The target is a heme oxygenase from Micromonosporaceae, a member of the enzyme family that breaks down heme. Its site is largely helical, with exposed hydrophobic side chains bordered by arginines and lysines.

Target sequence: MTGFAARLRKATMSEHRDAETRSFIARLMAGAVPLTGFTALTAQYLVIYRELEAAATAMADHPDAADFADPALSRVAALESDLAHLHGPDWESSVVPLDATRRYADRLREHCHTSSAHFVAHHYVRYLGDLSGGQLVGRKVAATYHLGDAGTAFYRFDQITDPKAYKTVYRARLDALDLPAADLDTLVEESQLAFTLNAAIFQELGTAYPEDLVPAA

The starting design was a three-helix minibinder of 68 residues: DDEELKEIIDAIEDLIDDIEENLPGAEIQAEVGEYFAEELKNDPGVSEEYQDLIDKLEELIKEVKKEQ

Backbone model:
């Protein structure tokens, strides 16, 4: 495969394997993250997806970016519903951005409303990744914190009945990008940065919410 | 519950494809995969029926973790 999706995948290969992210996720799957830490993760995602989905609205009129601005992918409403369940009716007060989250949100706000290359880079890193493994994460988290279906809406894409087929279409959208070579270079570089920005959030969460030494039964 | 197991198996098959494609989130996929591989191995009937799938997943997880 020689298309742009393959180039992007190759160029970001090492960033896909960030150790800080793996450490936090391993603790989450082991049930070693306190509920307050999971709630904080959900709140950090809300800050990021609010900015990213505001950018998607601005990009809907851009020919190069419009195909990526798909409402079926939208996460903000799911995240708000999850926080309302996890924190309670005063959940908006629980949305306190970490320093890493502020930097990521600032990057999105500064570039993704006006640059298709920057927008698509962050869209790729977040949404294509979200379509992978989310069902399994949601299942485990629900068991760990005794949530049932409530509190895990972020991990389900109810409007996407075949995630594998959607991911194939997504890669075709990347291959179809008609951008100058310099803009494709920017997209690759911004994708590498996006992984670094995401990893910083997990690093700060790990520091703020250390392992639960007595896991829930 | 055969329908729940089928959903988990289908999700694991998709996860394997995602790791092989190096989609965003390989670090998340590896840890999620490791957890569920162990869960399947702890159910003898399931482990016997899906041994090839479990072996494939574990091999891919080792590759992801080795490159770190």
């Amino acid at each position: 495969m020689t298309g742009f999706a393959a180039r992007l995948r190759k160029a970001t290969m090492s960033e896909h394997r960030d150790a800080e992210t793996r450490s936090f996720i391993a603790r989450l799957m082991a049930g070693a993250v306190p509920l307050t830490g999971f709630t904080a993760l959900t709140a950090q995602y809300l800050v990021i997806y609010r900015e990213l989905e505001a950018a998607a609205t601005a990009m809907a009129d851009h020919p190069d970016a419009a195909d990526f601005a798909d409402p079926a992918l939208s996460r903000v409403a799911a995240l708000e519903s999850d926080l309302a369940h996890l924190h309670g009716p005063d959940w908006e007060s629980s949305v306190v951005p970490l320093d890493a989250t502020r930097r990521y949100a600032d990057r999105l706000r500064e570039h993704c409303h006006t640059s298709s290359a920057h927008f698509v880079a962050h869209h790729y890193v977040r949404y294509l990744g979200d379509l992978s493994g989310g069902q399994l994460v949601g299942r485990k988290v629900a068991a760990t914190y005794h949530l049932g279906d409530a509190g895990t809406a972020f991990y389900r894409f109810d409007q996407i009945t075949d995630p594998k087929a959607y991911k194939t279409v997504y890669r075709a959208r990347l291959d179809a990008l008609d951008l100058p070579a310099a803009d494709l270079d920017t997209l690759v570089e911004e994708s590498q940065l996006a992984f670094t920005l995401n990893a910083a959030i997990f690093q700060e969460l790990g520091t703020a919410y250390p392992e639960d030494l007595v896991p829930a039964a | 519950d055969d329908e729940e197991l089928k959903e988990i198996i289908d999700a694991i098959e998709d996860l394997i494809d995602d790791i092989e494609e190096n989609l965003p989130g390989a670090e998340i996929q590896a840890e999620v995969g490791e957890y569920f591989a162990e869960e399947l191995k702890n159910d003898p009937g399931v482990s016997e029926e899906y041994q090839d799938l479990i072996d494939k997943l574990e091999e891919l997880i080792k590759e992801v973790k080795k490159e770190q």

Every structure here was predicted, and every judgment of binding was computed from those modelled interfaces rather than measured. Each mutant of the binder was built on the current lead, initially the starting design, and compared with it.

The first mutant had alanine in place of Tyr35 and tyrosine in place of Phe36, both in helix 2. Tyr35 had touched the target's Met29 and hydrogen-bonded to Lys140, while Phe36 lay against Met29, Leu136 and Arg139. Predicted affinity came out about even, and the mutations were not kept. Ala35 reached only Met29, but Tyr36 hydrogen-bonded to the Leu136 backbone and the binder's Glu39 paired with Lys140, so gains may have offset losses.

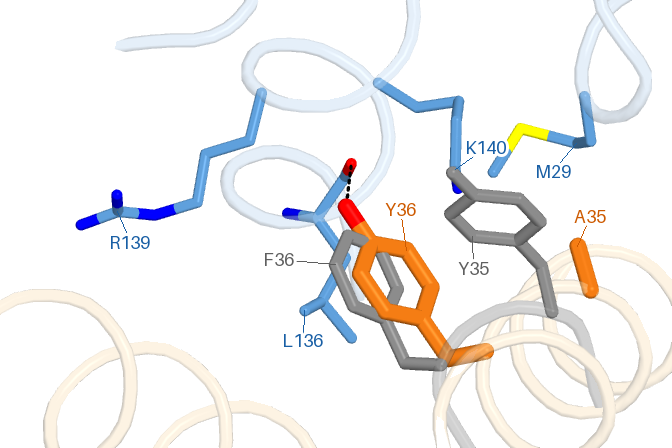
Tyrosine in place of Phe36 and alanine in place of Tyr35, with old side chains gray, new ones orange, and target Met29, Leu136, Arg139 and Lys140 blue. Only one of the repeated predictions is pictured each time, with dashes for its possible hydrogen bonds; some don't hold up in repeat predictions, and the text doesn't count them.

Next came arginine in place of Phe36, the ring resting on target Met29, Leu136 and Arg139. Predicted binding was severely impaired, and the binder could not be placed reliably. A positive charge probably suited neither the hydrophobic patch nor its basic neighbours.

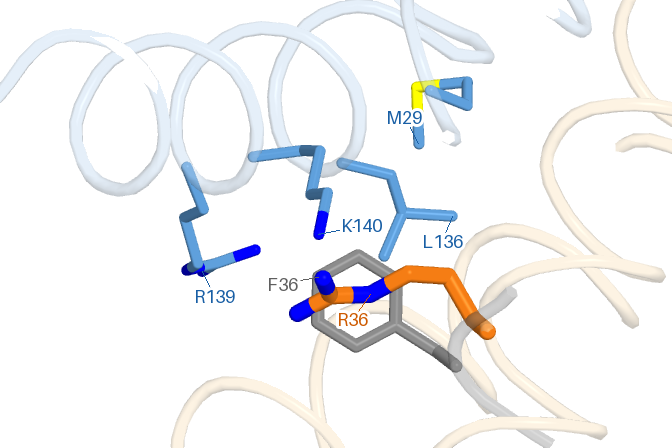
Arginine in place of Phe36, with target Met29, Leu136, Arg139 and Lys140.

Glutamine in place of Asp18 was paired with methionine in place of Glu31. In helix 1, Asp18 had hydrogen-bonded to target Ser132 and formed a salt bridge with Lys167; in helix 2, Glu31 had bridged to target Arg22 and touched Ile25 and Ala26. The complex was predicted to bind far less tightly than the current lead. No dependable arrangement emerged. Removing acids from opposite a basic surface may have been responsible, though neither mutation was isolated.

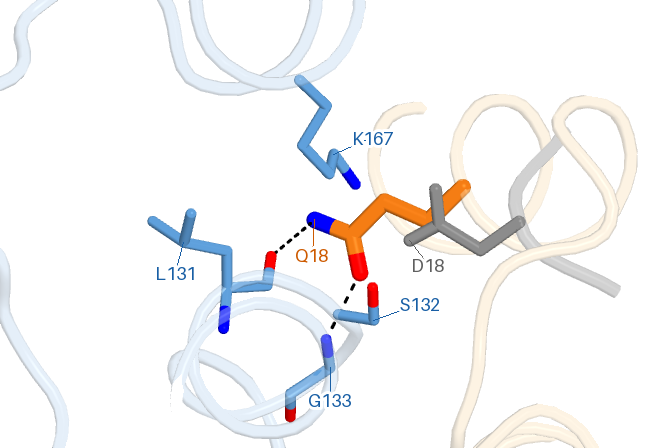
Glutamine in place of Asp18, with target Leu131, Ser132, Gly133 and Lys167.

Another mutant carried tyrosine in place of Leu15 and glutamate in place of Asn22. Leu15, in helix 1, had only grazed target Ser132, Gly133 and Leu136, and Asn22, in the following loop, had leaned on target Arg9. The computed verdict was a large impairment. With no trustworthy model of the complex, crowding by the tyrosine ring remained only a guess.

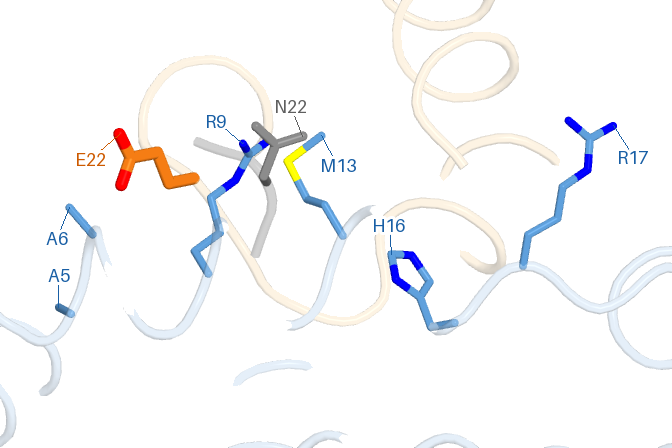
Glutamate in place of Asn22, with target Arg9, Met13, His16 and Arg17.

Isoleucine in place of Ala11 came with aspartate in place of Val64. Ala11, in helix 1, had touched target Leu136, and Val64, in helix 3, target Arg17. Predicted affinity fell behind the current lead. Ile11 additionally reached target Gln135 and Asp64 formed a salt bridge with Arg17, but the binder's Leu23 left target Leu128. A beta-branched residue may have fitted the helix poorly, or the new charge may have been costly to desolvate.

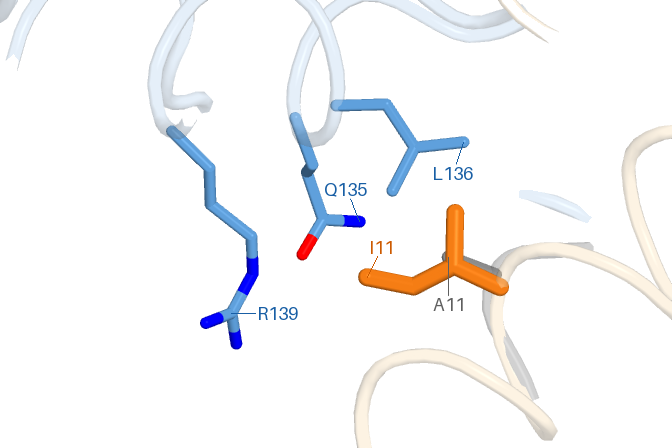
Isoleucine in place of Ala11, with target Gln135, Leu136 and Arg139.

Leucine in place of Ala11 enlarged the same small side chain beside target Leu136. Predicted binding improved, and this mutant became the current lead. Leu11 covered both Gln135 and Leu136; elsewhere the binder's Asn22 gained a hydrogen bond to the backbone of target Arg9, and Tyr35 lost its bond to target Lys140. Isoleucine had reached the same partners, so the difference may have lain in leucine's shape and comfort in a helix, or in keeping Val64.

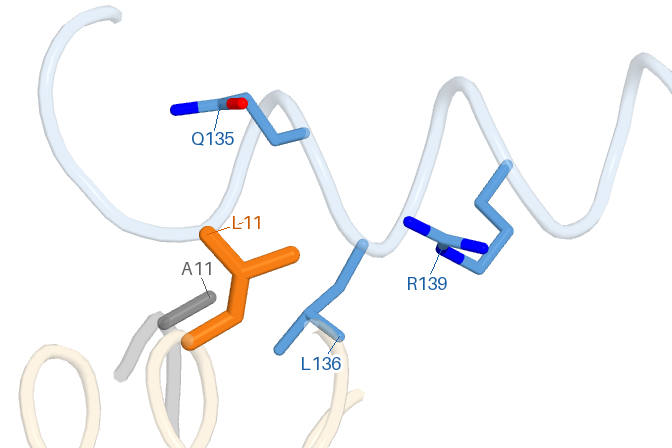
Leucine in place of Ala11, with target Gln135, Leu136 and Arg139.

At the binder's C terminus, methionine in place of Glu67 accompanied leucine in place of Gln68. In the current lead, Glu67 had brushed target Met13 and Gln68 had rested on Arg17. The modelled complex bound about as tightly as before, and the lead stood. Met67 settled against Met13 and made a backbone hydrogen bond to Arg17, while Leu68 touched target Arg17 and Arg22. Packing at a potentially frayed chain end may have been worth little.

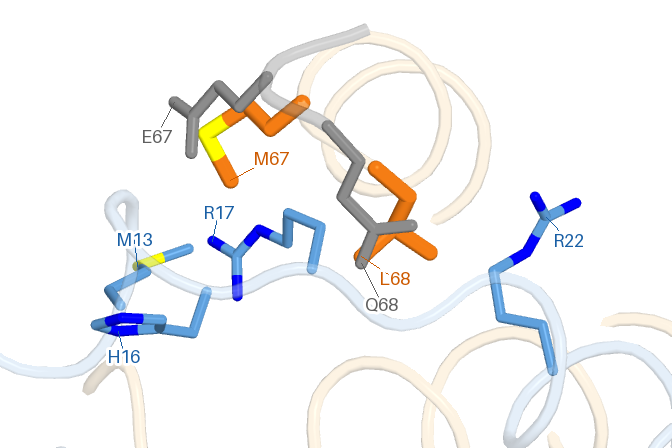
Methionine in place of Glu67 and leucine in place of Gln68, with target Met13, His16, Arg17 and Arg22.

Helix 1 then received tryptophan in place of Ile8 and phenylalanine in place of Ile12. Ile8 had lain against target Arg139, while Ile12 scarcely reached Leu136. The predicted verdict was a severe impairment. The rings met those same partners, but the binder's Glu4 lost its salt bridge to Arg139, and its Gln29 lost a hydrogen bond to target Ser132. The added bulk perhaps shifted the helices.

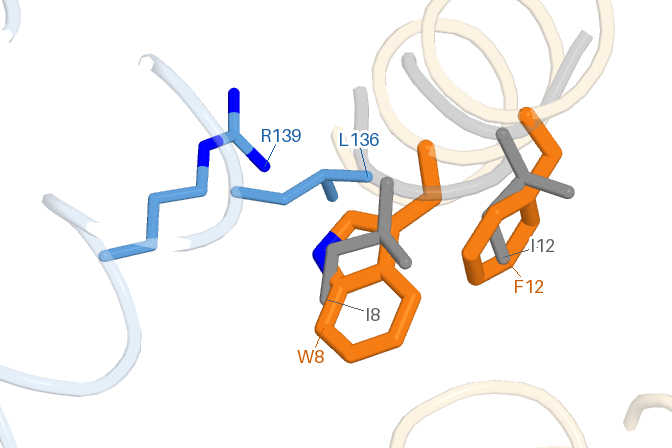
Tryptophan in place of Ile8 and phenylalanine in place of Ile12, with target Leu136 and Arg139.

In helix 2, arginine in place of the binder's Ala26 was combined with tyrosine in place of Phe36. The alanine had hardly touched target His16, and Phe36 had sat on Met29 and Leu136. Predicted affinity came out ahead, and both mutations were carried forward. Arg26 lay against His16, while Tyr36 kept the ring's packing and hydrogen-bonded to the Leu136 backbone. Either the longer reach or the added hydroxyl could have helped.

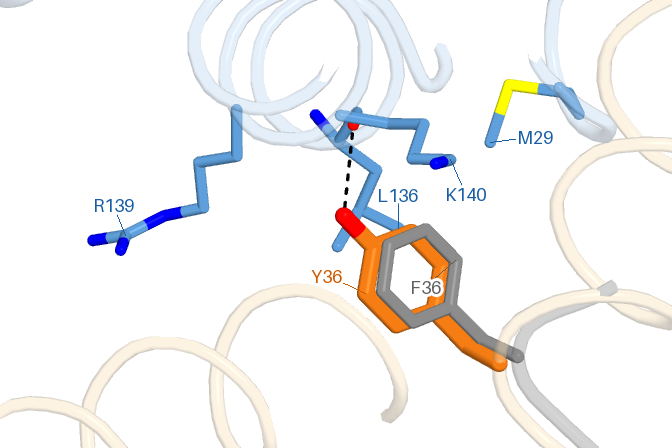
Tyrosine in place of Phe36, with target Met29, Leu136, Arg139 and Lys140.

Phenylalanine in place of Ile12 returned alongside histidine in place of Glu27. Ile12 had skimmed target Leu136, and Glu27, in helix 2, had nestled among target His16, Thr21 and Arg22. Computed binding was greatly impaired. His27 retained those neighbours, but Phe12 found no stable contact and the binder's Arg26 came off His16. Losing an acid near Arg22 may have hurt, although Phe12 had now featured in both this loss and an earlier one.

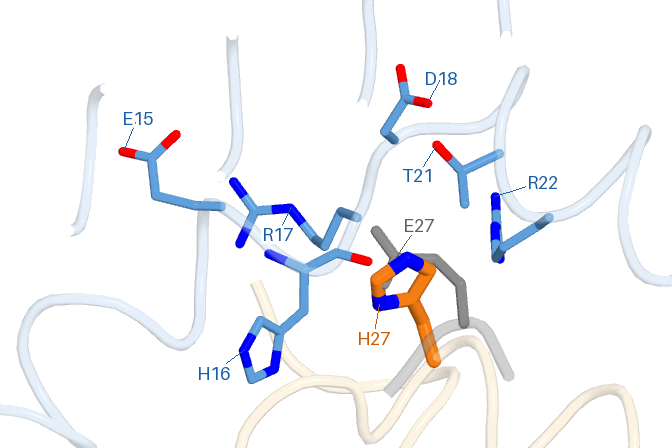
Histidine in place of Glu27, with target His16, Arg17, Thr21 and Arg22.

Tryptophan in place of Glu21 altered the end of helix 1, where the backbone hydrogen-bonded to target Arg9. This complex was expected to bind less tightly than the current lead. The backbone bond survived and the indole lay against target Arg171, suggesting that an acid served better than a ring between these arginines.

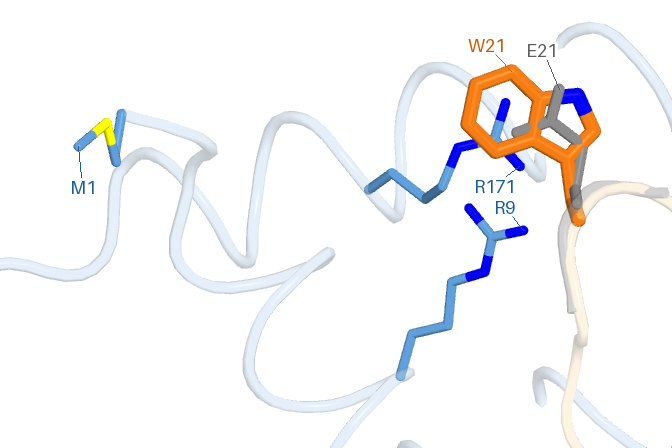
Tryptophan in place of Glu21, with target Met1, Arg9 and Arg171.

Alanine in place of Pro24 changed a loop residue seated against target Tyr124, Leu128 and Phe195. The modelled verdict was impairment. Ala24 no longer reached Leu128, and the binder's Glu31 lost its salt bridge to target Arg22. Proline probably both filled the hydrophobic patch and braced the turn into helix 2.

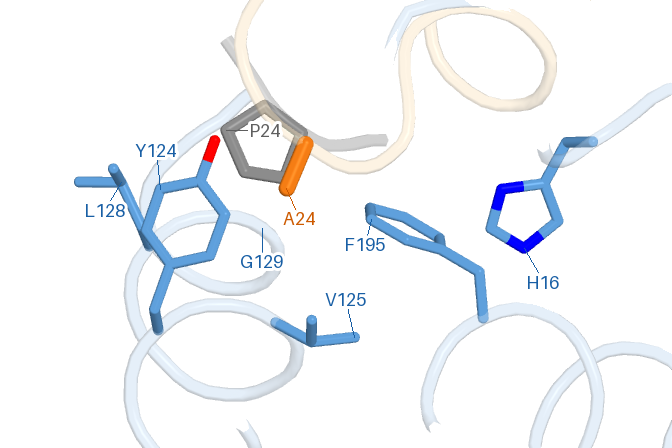
Alanine in place of Pro24, with target Tyr124, Leu128 and Phe195.

Glutamate in place of Leu23 was tried with alanine in place of Tyr35. The loop leucine had touched target Lys167 and Arg171, and the tyrosine target Met29 and Lys140. Predicted affinity was roughly level, so neither was retained. Glu23 met target Ser132 and formed a salt bridge with Arg171, while Ala35 kept only Met29. The binder's Asp18 and Gln29 lost their hydrogen bonds to Ser132, possibly cancelling the gains.

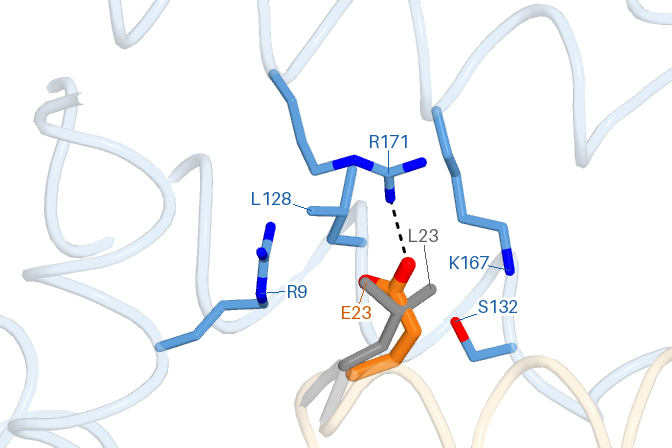
Glutamate in place of Leu23, with target Leu128, Ser132, Lys167 and Arg171.

Alanine in place of Glu31 shortened the side chain that paired with target Arg22 and lay along its Ile25 and Ala26. Predicted binding was preserved, and the lead was unchanged. Ala31 still touched Ile25 and Ala26, so the salt bridge seemed dispensable. That cast suspicion for the earlier double mutant on glutamine at binder position 18, without clearing the bulkier methionine at 31.

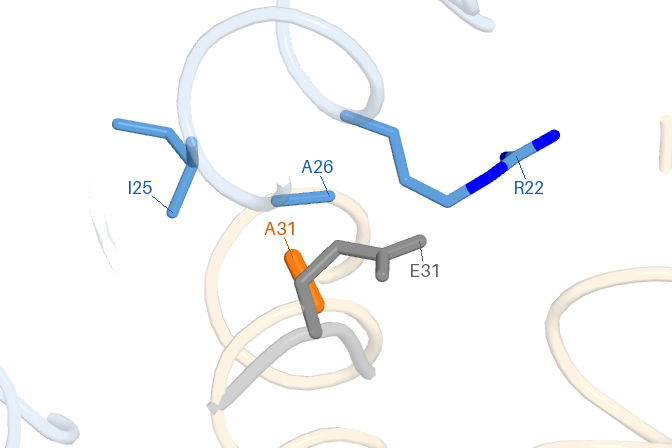
Alanine in place of Glu31, with target Arg22, Ile25 and Ala26.

Phenylalanine in place of Tyr35 removed the hydroxyl from the ring against target Met29 and Lys140. The modelled complex bound about as tightly as the current lead, which stayed. Both contacts persisted, so the hydroxyl apparently contributed little.

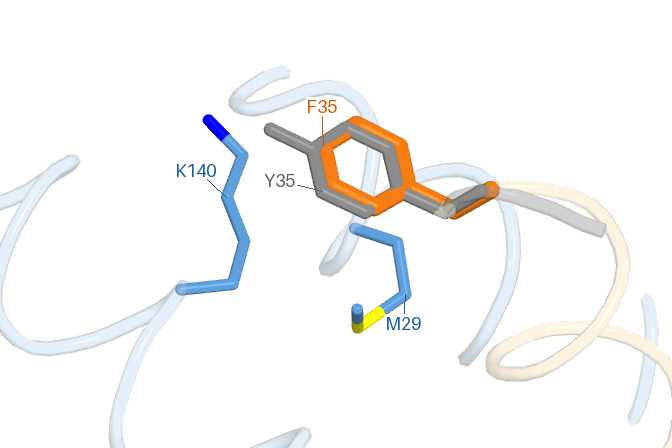
Phenylalanine in place of Tyr35, with target Met29 and Lys140.

The same mutation beside Met29 and Lys140 was then joined by leucine in place of Ile8, which had rested on target Arg139. The computed verdict was essentially no change, and neither was adopted. Both new residues kept their predecessors' partners, consistent with tolerance for similarly sized hydrophobic groups.

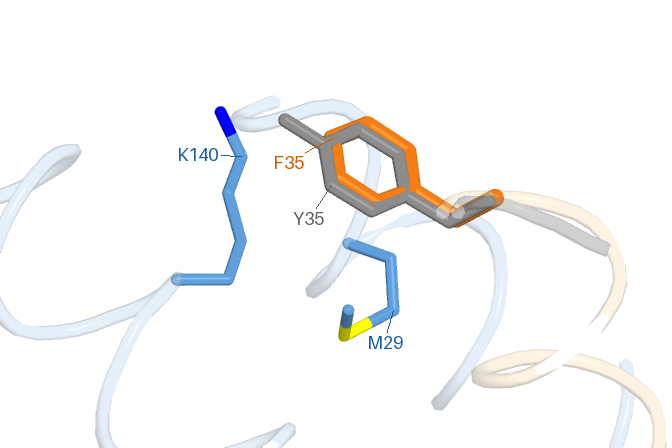
Phenylalanine in place of Tyr35 in the double mutant, with target Met29 and Lys140.

The loop received glycine in place of Asn22 and isoleucine in place of Leu23. Asn22 had been in only faint contact with target Arg9, while Leu23 touched target Lys167 and Arg171. Predicted affinity came out ahead of the current lead, and both mutations were kept. Gly22 still only brushed Arg9, whereas Ile23 held Lys167 and traded Arg171 for target Leu128. Glycine may have eased the turn while isoleucine found a more hydrophobic seat, but their contributions were not separated.

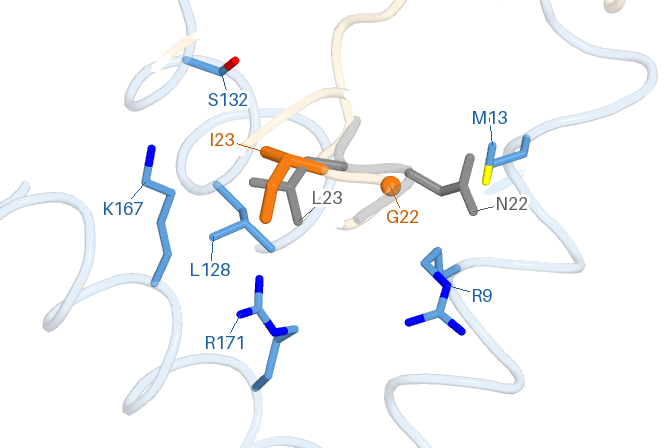
Glycine in place of Asn22 and isoleucine in place of Leu23, with target Arg9, Leu128, Lys167 and Arg171.

That mutant was the best design overall: DDEELKEIIDLIEDLIDDIEEGIPGREIQAEVGEYYAEELKNDPGVSEEYQDLIDKLEELIKEVKKEQ

It carried Leu11, Gly22, Ile23, Arg26 and Tyr36, and was predicted to bind far better than the start, with a confidently modelled interface. In that model, the binder's Arg26 rested on target Met13, and its Glu21 formed a salt bridge with target Arg171.

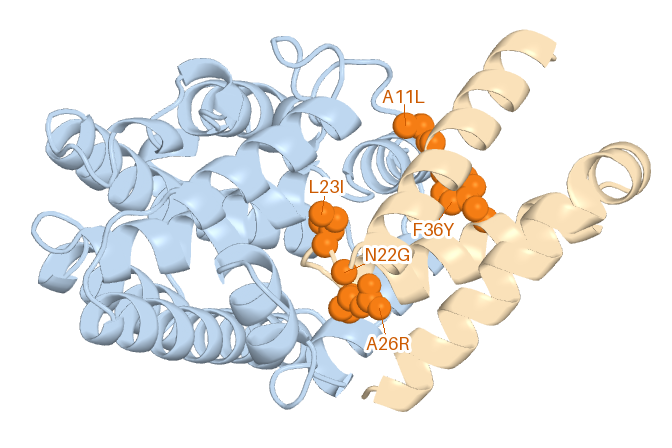
The final complex, with the target pale blue, the binder pale orange, and side chains that differ from the start as orange spheres.

For this target, the predictions favored well-fitted hydrophobic packing: binder Leu11 against target Gln135 and Leu136, binder Val32 and Tyr36 over target Met29 and Leu136, and a Gly22–Ile23–Pro24 loop facing target Tyr124 and Leu128. Tyr36, with its hydrogen bond to the target backbone, was favored in company with Arg26. Around that packing, the preferred design kept acids at binder positions 4, 7, 17, 18 and 21 opposite target Arg139, Lys164, Lys167 and Arg171. It also kept Glu27 beside target Arg22, and hydrogen bonds from Asp18 and Gln29 to target Ser132.

The predictions tolerated alanine at binder position 31, phenylalanine at 35 and a more hydrophobic C terminus. They disfavored arginine at 36, tryptophan at 21 and alanine at 24 and, on the evidence of double mutants only, large aromatic rings at 8, 12 and 15 or loss of the acids at 18 and 27.